User: How does this starting minibinder sit on its target, an SRPBCC family protein from Serinicoccus?

Target: MSEERLHAERTIPAPADAVFAVLADPGRHAAIDGTGWVERSLQEEQLREPGQLFRVRMFHPEHPDGNYDIVNEVLDLDAPHVISWRPGYVGSDGELEFGGWVWRYDLEQLGPDRTRVVLSYDWSAVGPGPRGYLDFPPFPQDHLPRSLEHLAGLVADAAG

Starting design: SGFSKYMDRVKKENPEAYIKAFELLKEFREEAKKEGLSEEESIKKGLQKLMDVLQKDYGFSEEILEENRKDLERFVFLFVNPLAWALYNQ

Structure prediction before any mutation:
Amino acid sequence: MSEERLHAERTIPAPADAVFAVLADPGRHAAIDGTGWVERSLQEEQLREPGQLFRVRMFHPEHPDGNYDIVNEVLDLDAPHVISWRPGYVGSDGELEFGGWVWRYDLEQLGPDRTRVVLSYDWSAVGPGPRGYLDFPPFPQDHLPRSLEHLAGLVADAAG
Amino acid sequence: SGFSKYMDRVKKENPEAYIKAFELLKEFREEAKKEGLSEEESIKKGLQKLMDVLQKDYGFSEEILEENRKDLERFVFLFVNPLAWALYNQ
């Protein structure tokens, strides 16, 4: 077991297709995350395949510029079972760089209206630069369970 | 933010010093890019500028600043490396 990975699990009362549709919609990520840092997605289309990039507008009052963009790369996408991505940044040289941490959702349909969802955060690929200045995981213990709670709420809203 | 606990405390207890430090490092970031400094060089130089302004202009104890050098470096890092701000993105 990698000591540089965390996960949380929640069963959501919906079919896997319904849960996956929310996760594959970048416009929903701000509400899942819930920190207020994700202002809006600049990607309007559903995520469909590995290698796809999606840009997200962020805001934080302590950020030097306030607003900034990040660019995520989809790593795994096998609807309705798996979606994962790595957050990145376009540097001043125009090159997309990644820090090495990865978000991943795994979905297992348990019944017609029951899906087990596992949210994972893996920082095993983070290099020595970011490790020298950043703590991993960078969030409180309840971040992953809260993200799953938010996801469940969004899935419920979409059904209504 | 939690990235720099010492600077979080400075923000609460001496907001004018925090704002000055923030503006100084924001300006420094542009100078470092123009000079072509490496990340390591930028952090070292930015840290020196940060500690100087806090000590000389706002009377912070040199001993206290040195005790918190790591947290001050983390604050400088937030200005130099934008990847720090991608940590929470889902």
């Amino acid at each position: 077991m990698s000591e540089e990975r965390l996960h949380a699990e929640r069963t959501i009362p919906a079919p896997a297709d319904a849960v996956f549709a929310v996760l594959a919609d970048p416009g929903r990520h701000a509400a899942i995350d819930g920190t207020g840092w994700v202002e809006r997605s600049l990607q309007e289309e559903q995520l469909r395949e590995p290698g796809q990039l999606f840009r997200v507008r962020m805001f934080h009052p302590e950020h030097p510029d306030g607003n900034y963009d990040i660019v995520n790369e989809v790593l795994d996408l096998d609807a309705p079972h798996v979606i994962s991505w790595r957050p990145g940044y376009v540097g001043s040289d125009g090159e997309l760089e990644f820090g090495g941490w990865v978000w991943r959702y795994d979905l297992e349909q348990l019944g017609p209206d029951r899906t087990r969802v596992v949210l994972s955060y893996d920082w095993s690929a983070v290099g020595p630069g970011p490790r020298g200045y950043l703590d991993f995981p960078p969030f409180p213990q309840d971040h992953l369970p809260r993200s799953l709670e938010h996801l469940a709420g969004l899935v419920a809203d979409a059904a209504g | 933010s939690g990235f720099s606990k010492y600077m979080d405390r400075v923000k609460k207890e001496n907001p004018e010093a925090y704002i000055k430090a923030f503006e100084l490092l924001k300006e420094f970031r542009e100078e470092a890019k123009k000079e072509g400094l490496s990340e390591e060089e930028s952090i070292k130089k930015g840290l020196q500028k940060l500690m100087d302004v806090l000590q000389k202009d706002y009377g912070f104890s040199e001993e206290i600043l040195e005790e918190n050098r790591k947290d001050l470096e983390r604050f400088v890092f937030l200005f130099v490396n934008p990847l720090a701000w991608a940590l929470y993105n889902q």

Model: Every structure and outcome here is computed, and none comes from a binding experiment. The binder's fifth helix and tail, P82 to Q90, lie against target aromatics including W37, W101 and W103. Binder F77 rests on target Y133 and L134, while binder F22 and F79 meet the target loop around P64.

User: What does L78A+F79Y do?

Model: Predicted affinity is essentially unchanged, so the start remains the incumbent. Binder L78 only grazes target P64, leaving little for alanine to lose, and Y79 keeps a ring against that proline.

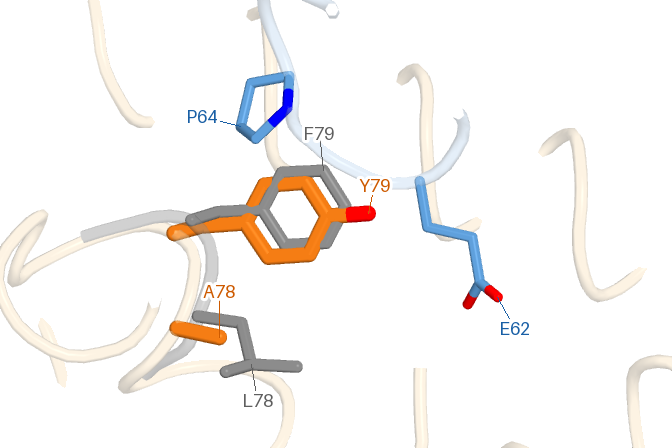
L78A+F79Y near target E62 and P64, with old side chains gray, new ones orange and target residues blue. Each close-up shows one of several predicted models, with close polar atoms joined by dashes; the description keeps to bonds found in a majority of the models.

User: And L83F+L87Y?

Model: Predicted affinity decreases. In the fifth helix, F83 gains target P87 and W101 but leaves E97, while Y87 loses target F136. Two larger rings may crowd the site, though neither mutation can be blamed individually.

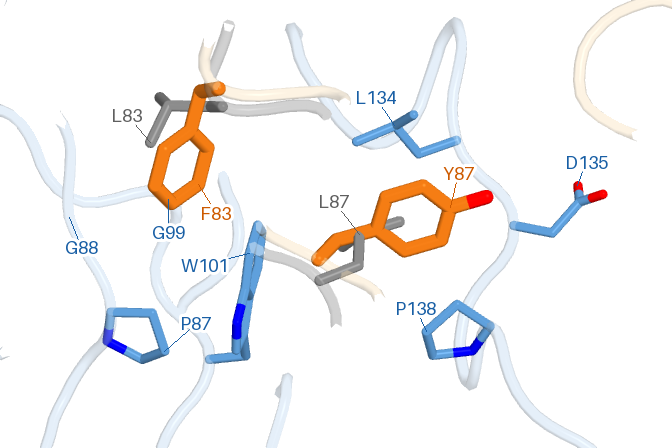
L83F+L87Y among target P87, W101, L134 and P138.

User: What about R74K?

Model: There is no appreciable change in predicted affinity. Lysine in the fourth helix keeps the salt bridge to target D135, so arginine's hydrogen bond to the target Y133 backbone appears dispensable.

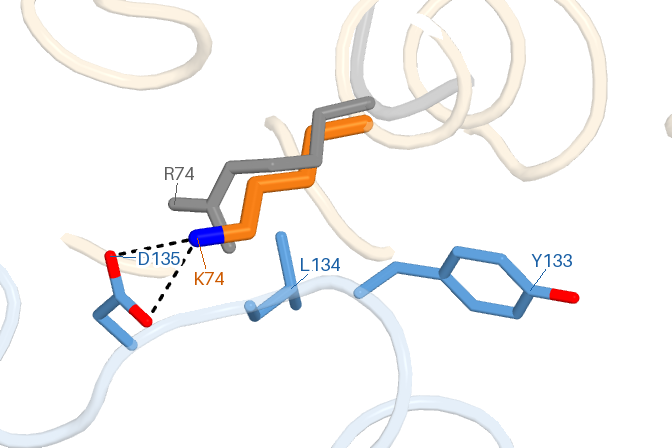
R74K beside target Y133 and D135.

User: How does L87F+Q90D fare?

Model: Predicted affinity holds steady. F87 trades target L134 and F136 for W37 and a backbone hydrogen bond to W103. At the binder's tip, D90 hydrogen-bonds to target Y105, H143 and S147 but sits near the like-charged D33. Gains and losses may cancel.

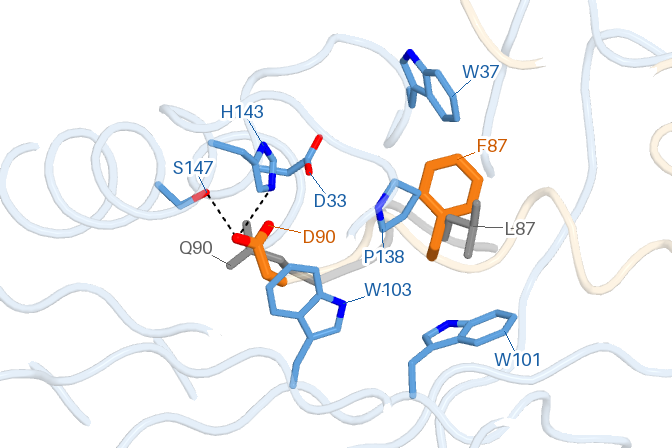
L87F+Q90D with target D33, W37, W103, H143 and S147.

User: What happens with E73Q+F79Y?

Model: Predicted affinity decreases sharply. In the incumbent, these fourth-helix positions touch target Y133 and P64, but the new design has no reliable placement, so its contacts cannot explain the drop. F79Y is tolerated alongside L78A, which casts suspicion on E73Q or the combination.

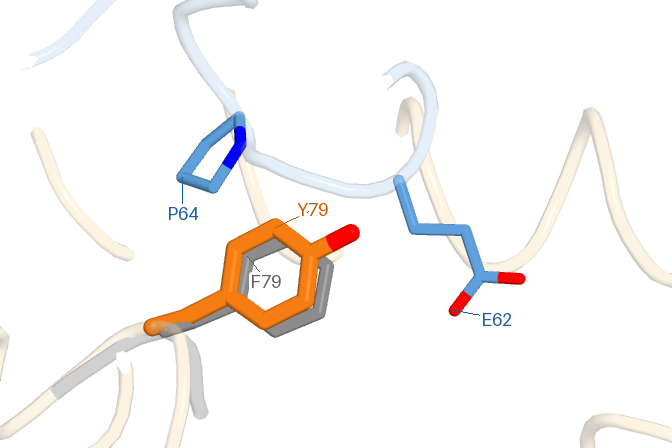
F79Y near target E62 and P64.

User: And Y18V+F79L?

Model: This design decreases predicted affinity. It removes a ring that brushes target E62 and another that lies on target P64. The binding pose is again uncertain, leaving the cause unresolved.

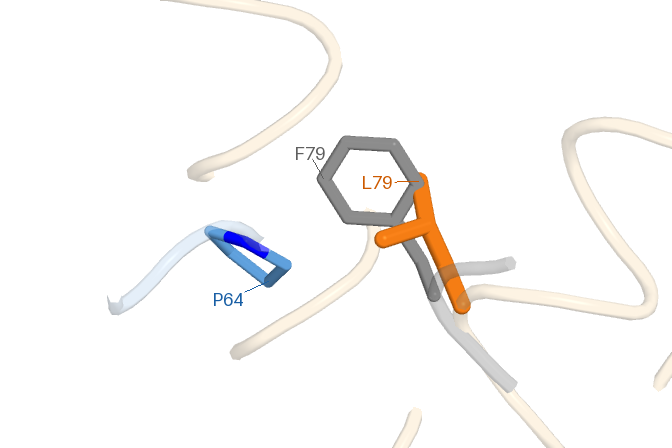
F79L beside target P64.

User: What comes of E40D+L87A?

Model: Predicted affinity increases, making this design the incumbent. Position 40, in the third helix, has no lasting target contact either way. A87 gives up target L134, F136 and P138, keeps W101, and gains a backbone hydrogen bond to Y121. Binder N89 also gains packing against target D33 and V38. A smaller side chain may let the tail settle better, but the two mutations are not tested separately.

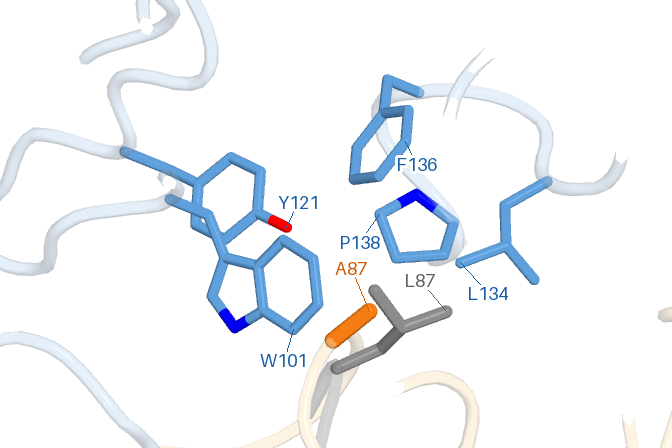
L87A among target W101, Y121, L134, F136 and P138.

User: How about F79N on that incumbent?

Model: A large decrease in predicted affinity follows. Asparagine loses the contact with target P64, and the salt bridge from binder K11 to target E62 also disappears. Aromatic rings stack well on proline, and a small polar amide is probably a poor substitute.

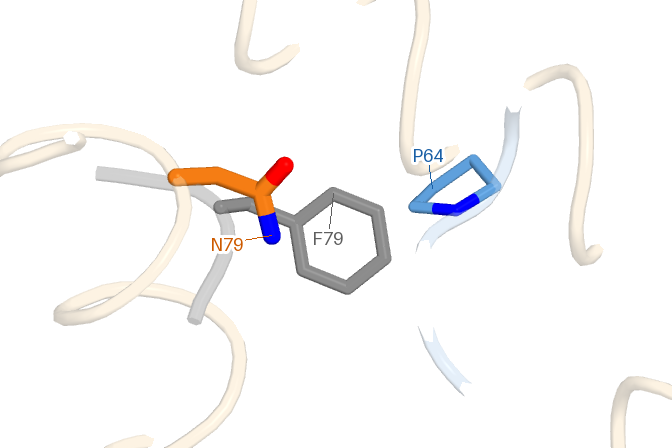
F79N near target P64.

User: What does Q90H do?

Model: It decreases predicted affinity steeply. The terminal glutamine hydrogen-bonds to target Y105 and S147, with backbone bonds to target D33 and W85. Histidine loses these and instead leans on target H29, D33, V38 and W85. Its rigid ring seems ill-suited to this polar network.

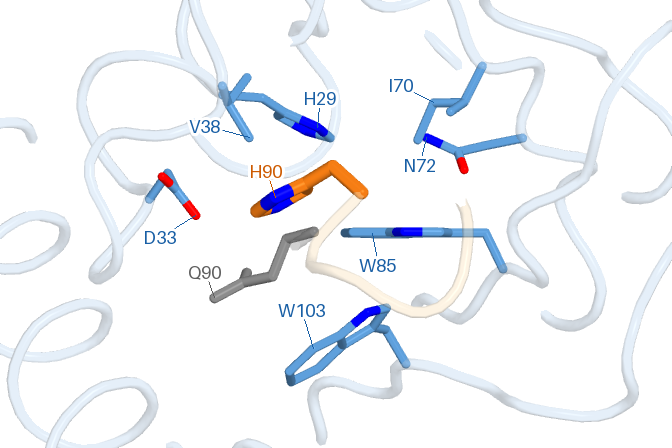
Q90H among target H29, D33, V38 and W85.

User: And F77A?

Model: Predicted affinity decreases greatly. Binder F77 spans target Y133 and L134, whereas alanine reaches only Y133, probably leaving a hydrophobic patch underfilled. Binder F22 also loses touch with target E62 and H63.

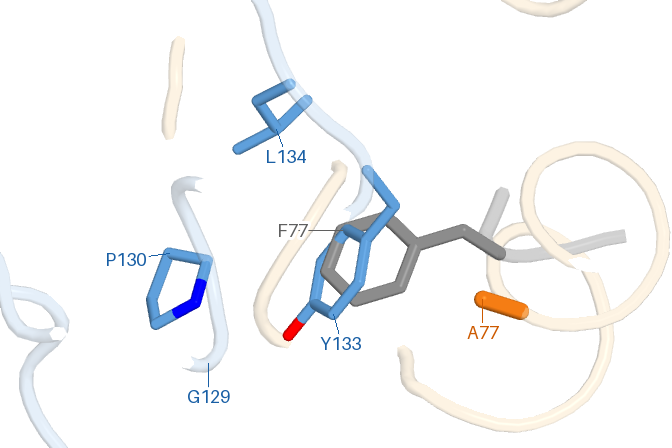
F77A beside target Y133 and L134.

User: What about F3L?

Model: Here predicted affinity increases, and the design becomes the incumbent, carrying E40D+L87A forward. In the binder's opening loop, leucine keeps target W37 and releases L134. Elsewhere, binder F77 gains target P130, binder A86 gains target P87, and binder R74 regains its bond to the target Y133 backbone. The benefit may come from this wider resettling.

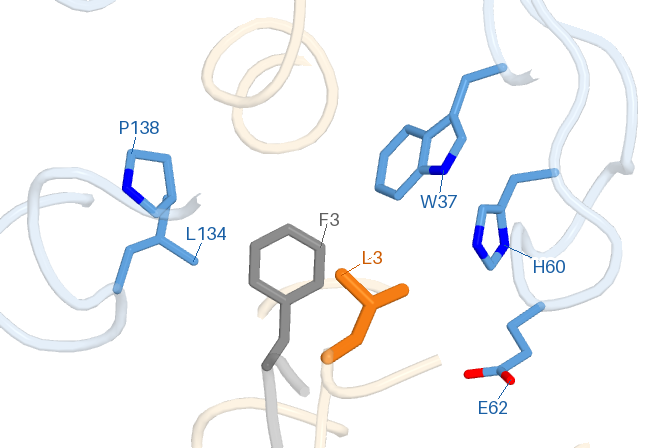
F3L near target W37 and L134.

User: How does F22R+R74K compare?

Model: Predicted affinity decreases. In the second helix, R22 replaces packing across target E62, H63 and P64 with backbone hydrogen bonds and a salt bridge to E62. K74 retains its pairing with target D135. Since R74K alone is neutral in the starting design, the lost ring is the likelier cause, as exposed polar bonds often fail to repay lost packing.

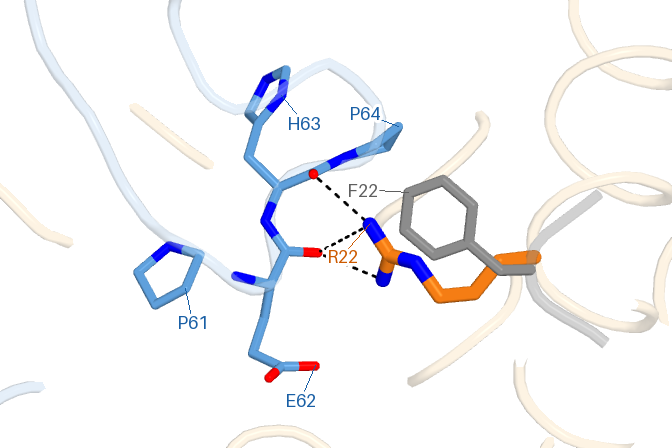
F22R against target E62, H63 and P64.

User: What does F77A do with L3 in place?

Model: The result is a large decrease in predicted affinity. Alanine keeps target Y133 but forfeits both P130 and L134, reinforcing the inference that this patch needs bulk.

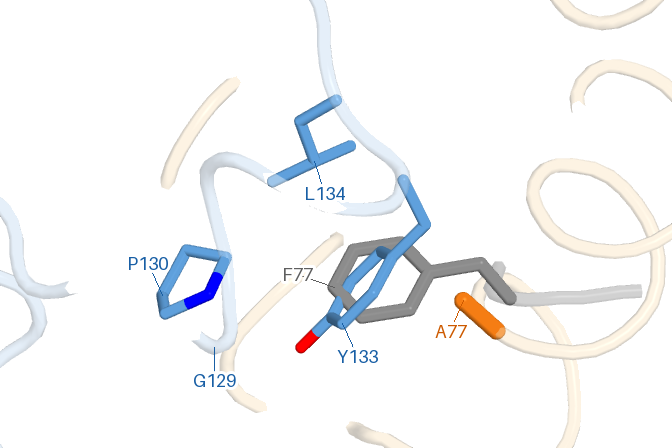
F77A near target P130, Y133 and L134.

User: And F22R+Q90H?

Model: Together they decrease predicted affinity heavily. R22 bonds to the backbone of target E62 and H63 in place of the ring's packing, while H90 loses the bonds to target Y105 and S147. Either could contribute.

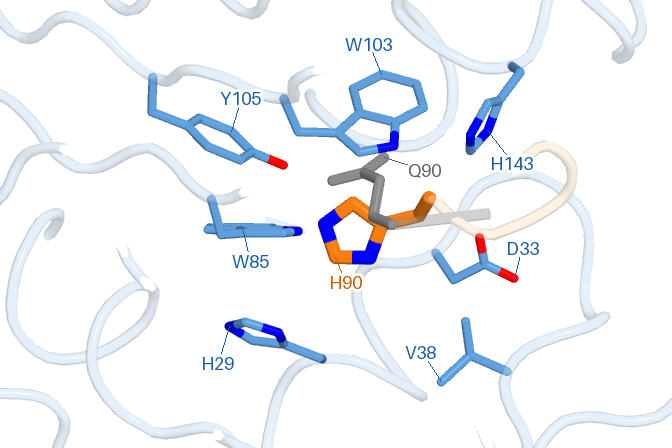
Q90H with target H29, D33, W85 and W103.

User: What about Q90H alone on this incumbent?

Model: Predicted affinity decreases sharply, so this mutation is costly even with F22 intact. Histidine lies against target W85 and Y105 but makes none of glutamine's hydrogen bonds.

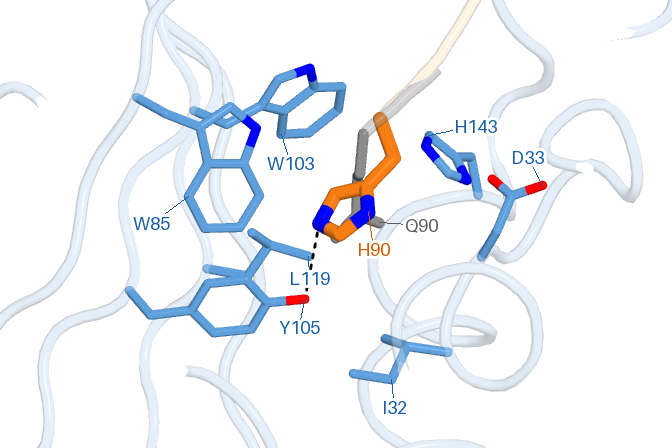
Q90H near target W85, W103 and Y105.

User: And Q90K?

Model: Lysine brings a steep decrease in predicted affinity. It contacts target W85, W103 and L119 and keeps the bond to S147, but loses those to D33, W85 and Y105. A long, positively charged side chain probably fits poorly among these largely hydrophobic neighbors.

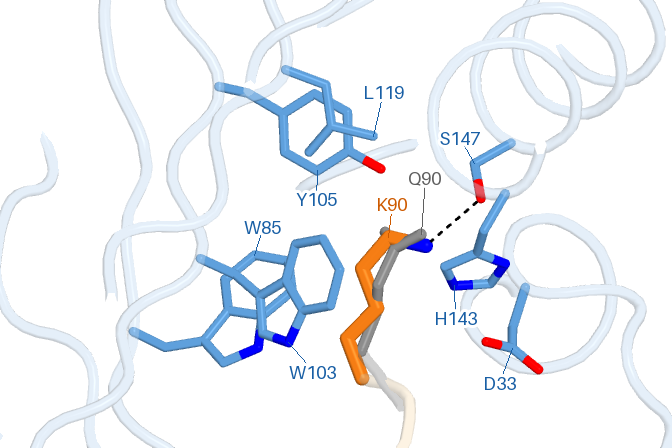
Q90K among target W85, W103, L119 and S147.

User: Which design is best overall, and what does this target want?

Model: The best is F3L+E40D+L87A, with a large increase in predicted affinity over the start and a confidently modelled interface.

Final design: SGLSKYMDRVKKENPEAYIKAFELLKEFREEAKKEGLSEDESIKKGLQKLMDVLQKDYGFSEEILEENRKDLERFVFLFVNPLAWAAYNQ

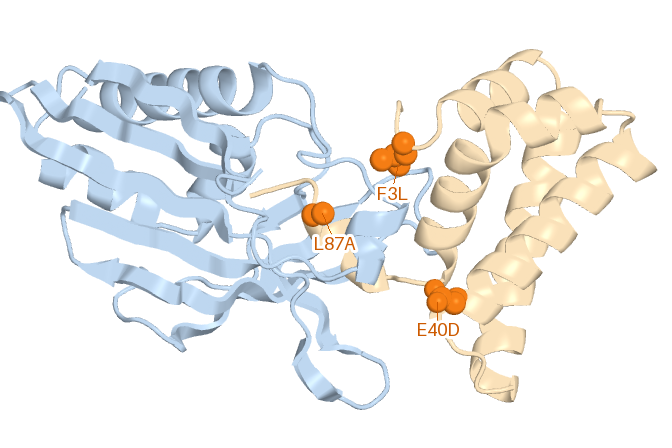
The final complex, with the target pale blue, the binder pale orange and side chains that differ from the start as orange spheres.

The predictions favor a large hydrophobic side chain at binder position 77, covering target P130, Y133 and L134, and aromatic rings at 79 and probably 22, against the target loop around P64. They favor leucine over phenylalanine at 3 and, at least alongside D40, alanine at 87. At 74, either arginine or lysine can pair with target D135.

The binder's tip suits glutamine at 90, bonding to target Y105 and S147, with aspartate tolerated alongside F87. Binder W85, Y88 and N89 also make extensive contacts, though no mutation tests them. The predictions argue against histidine or lysine at 90, alanine at 77, asparagine at 79, and enlarging 83 and 87 together.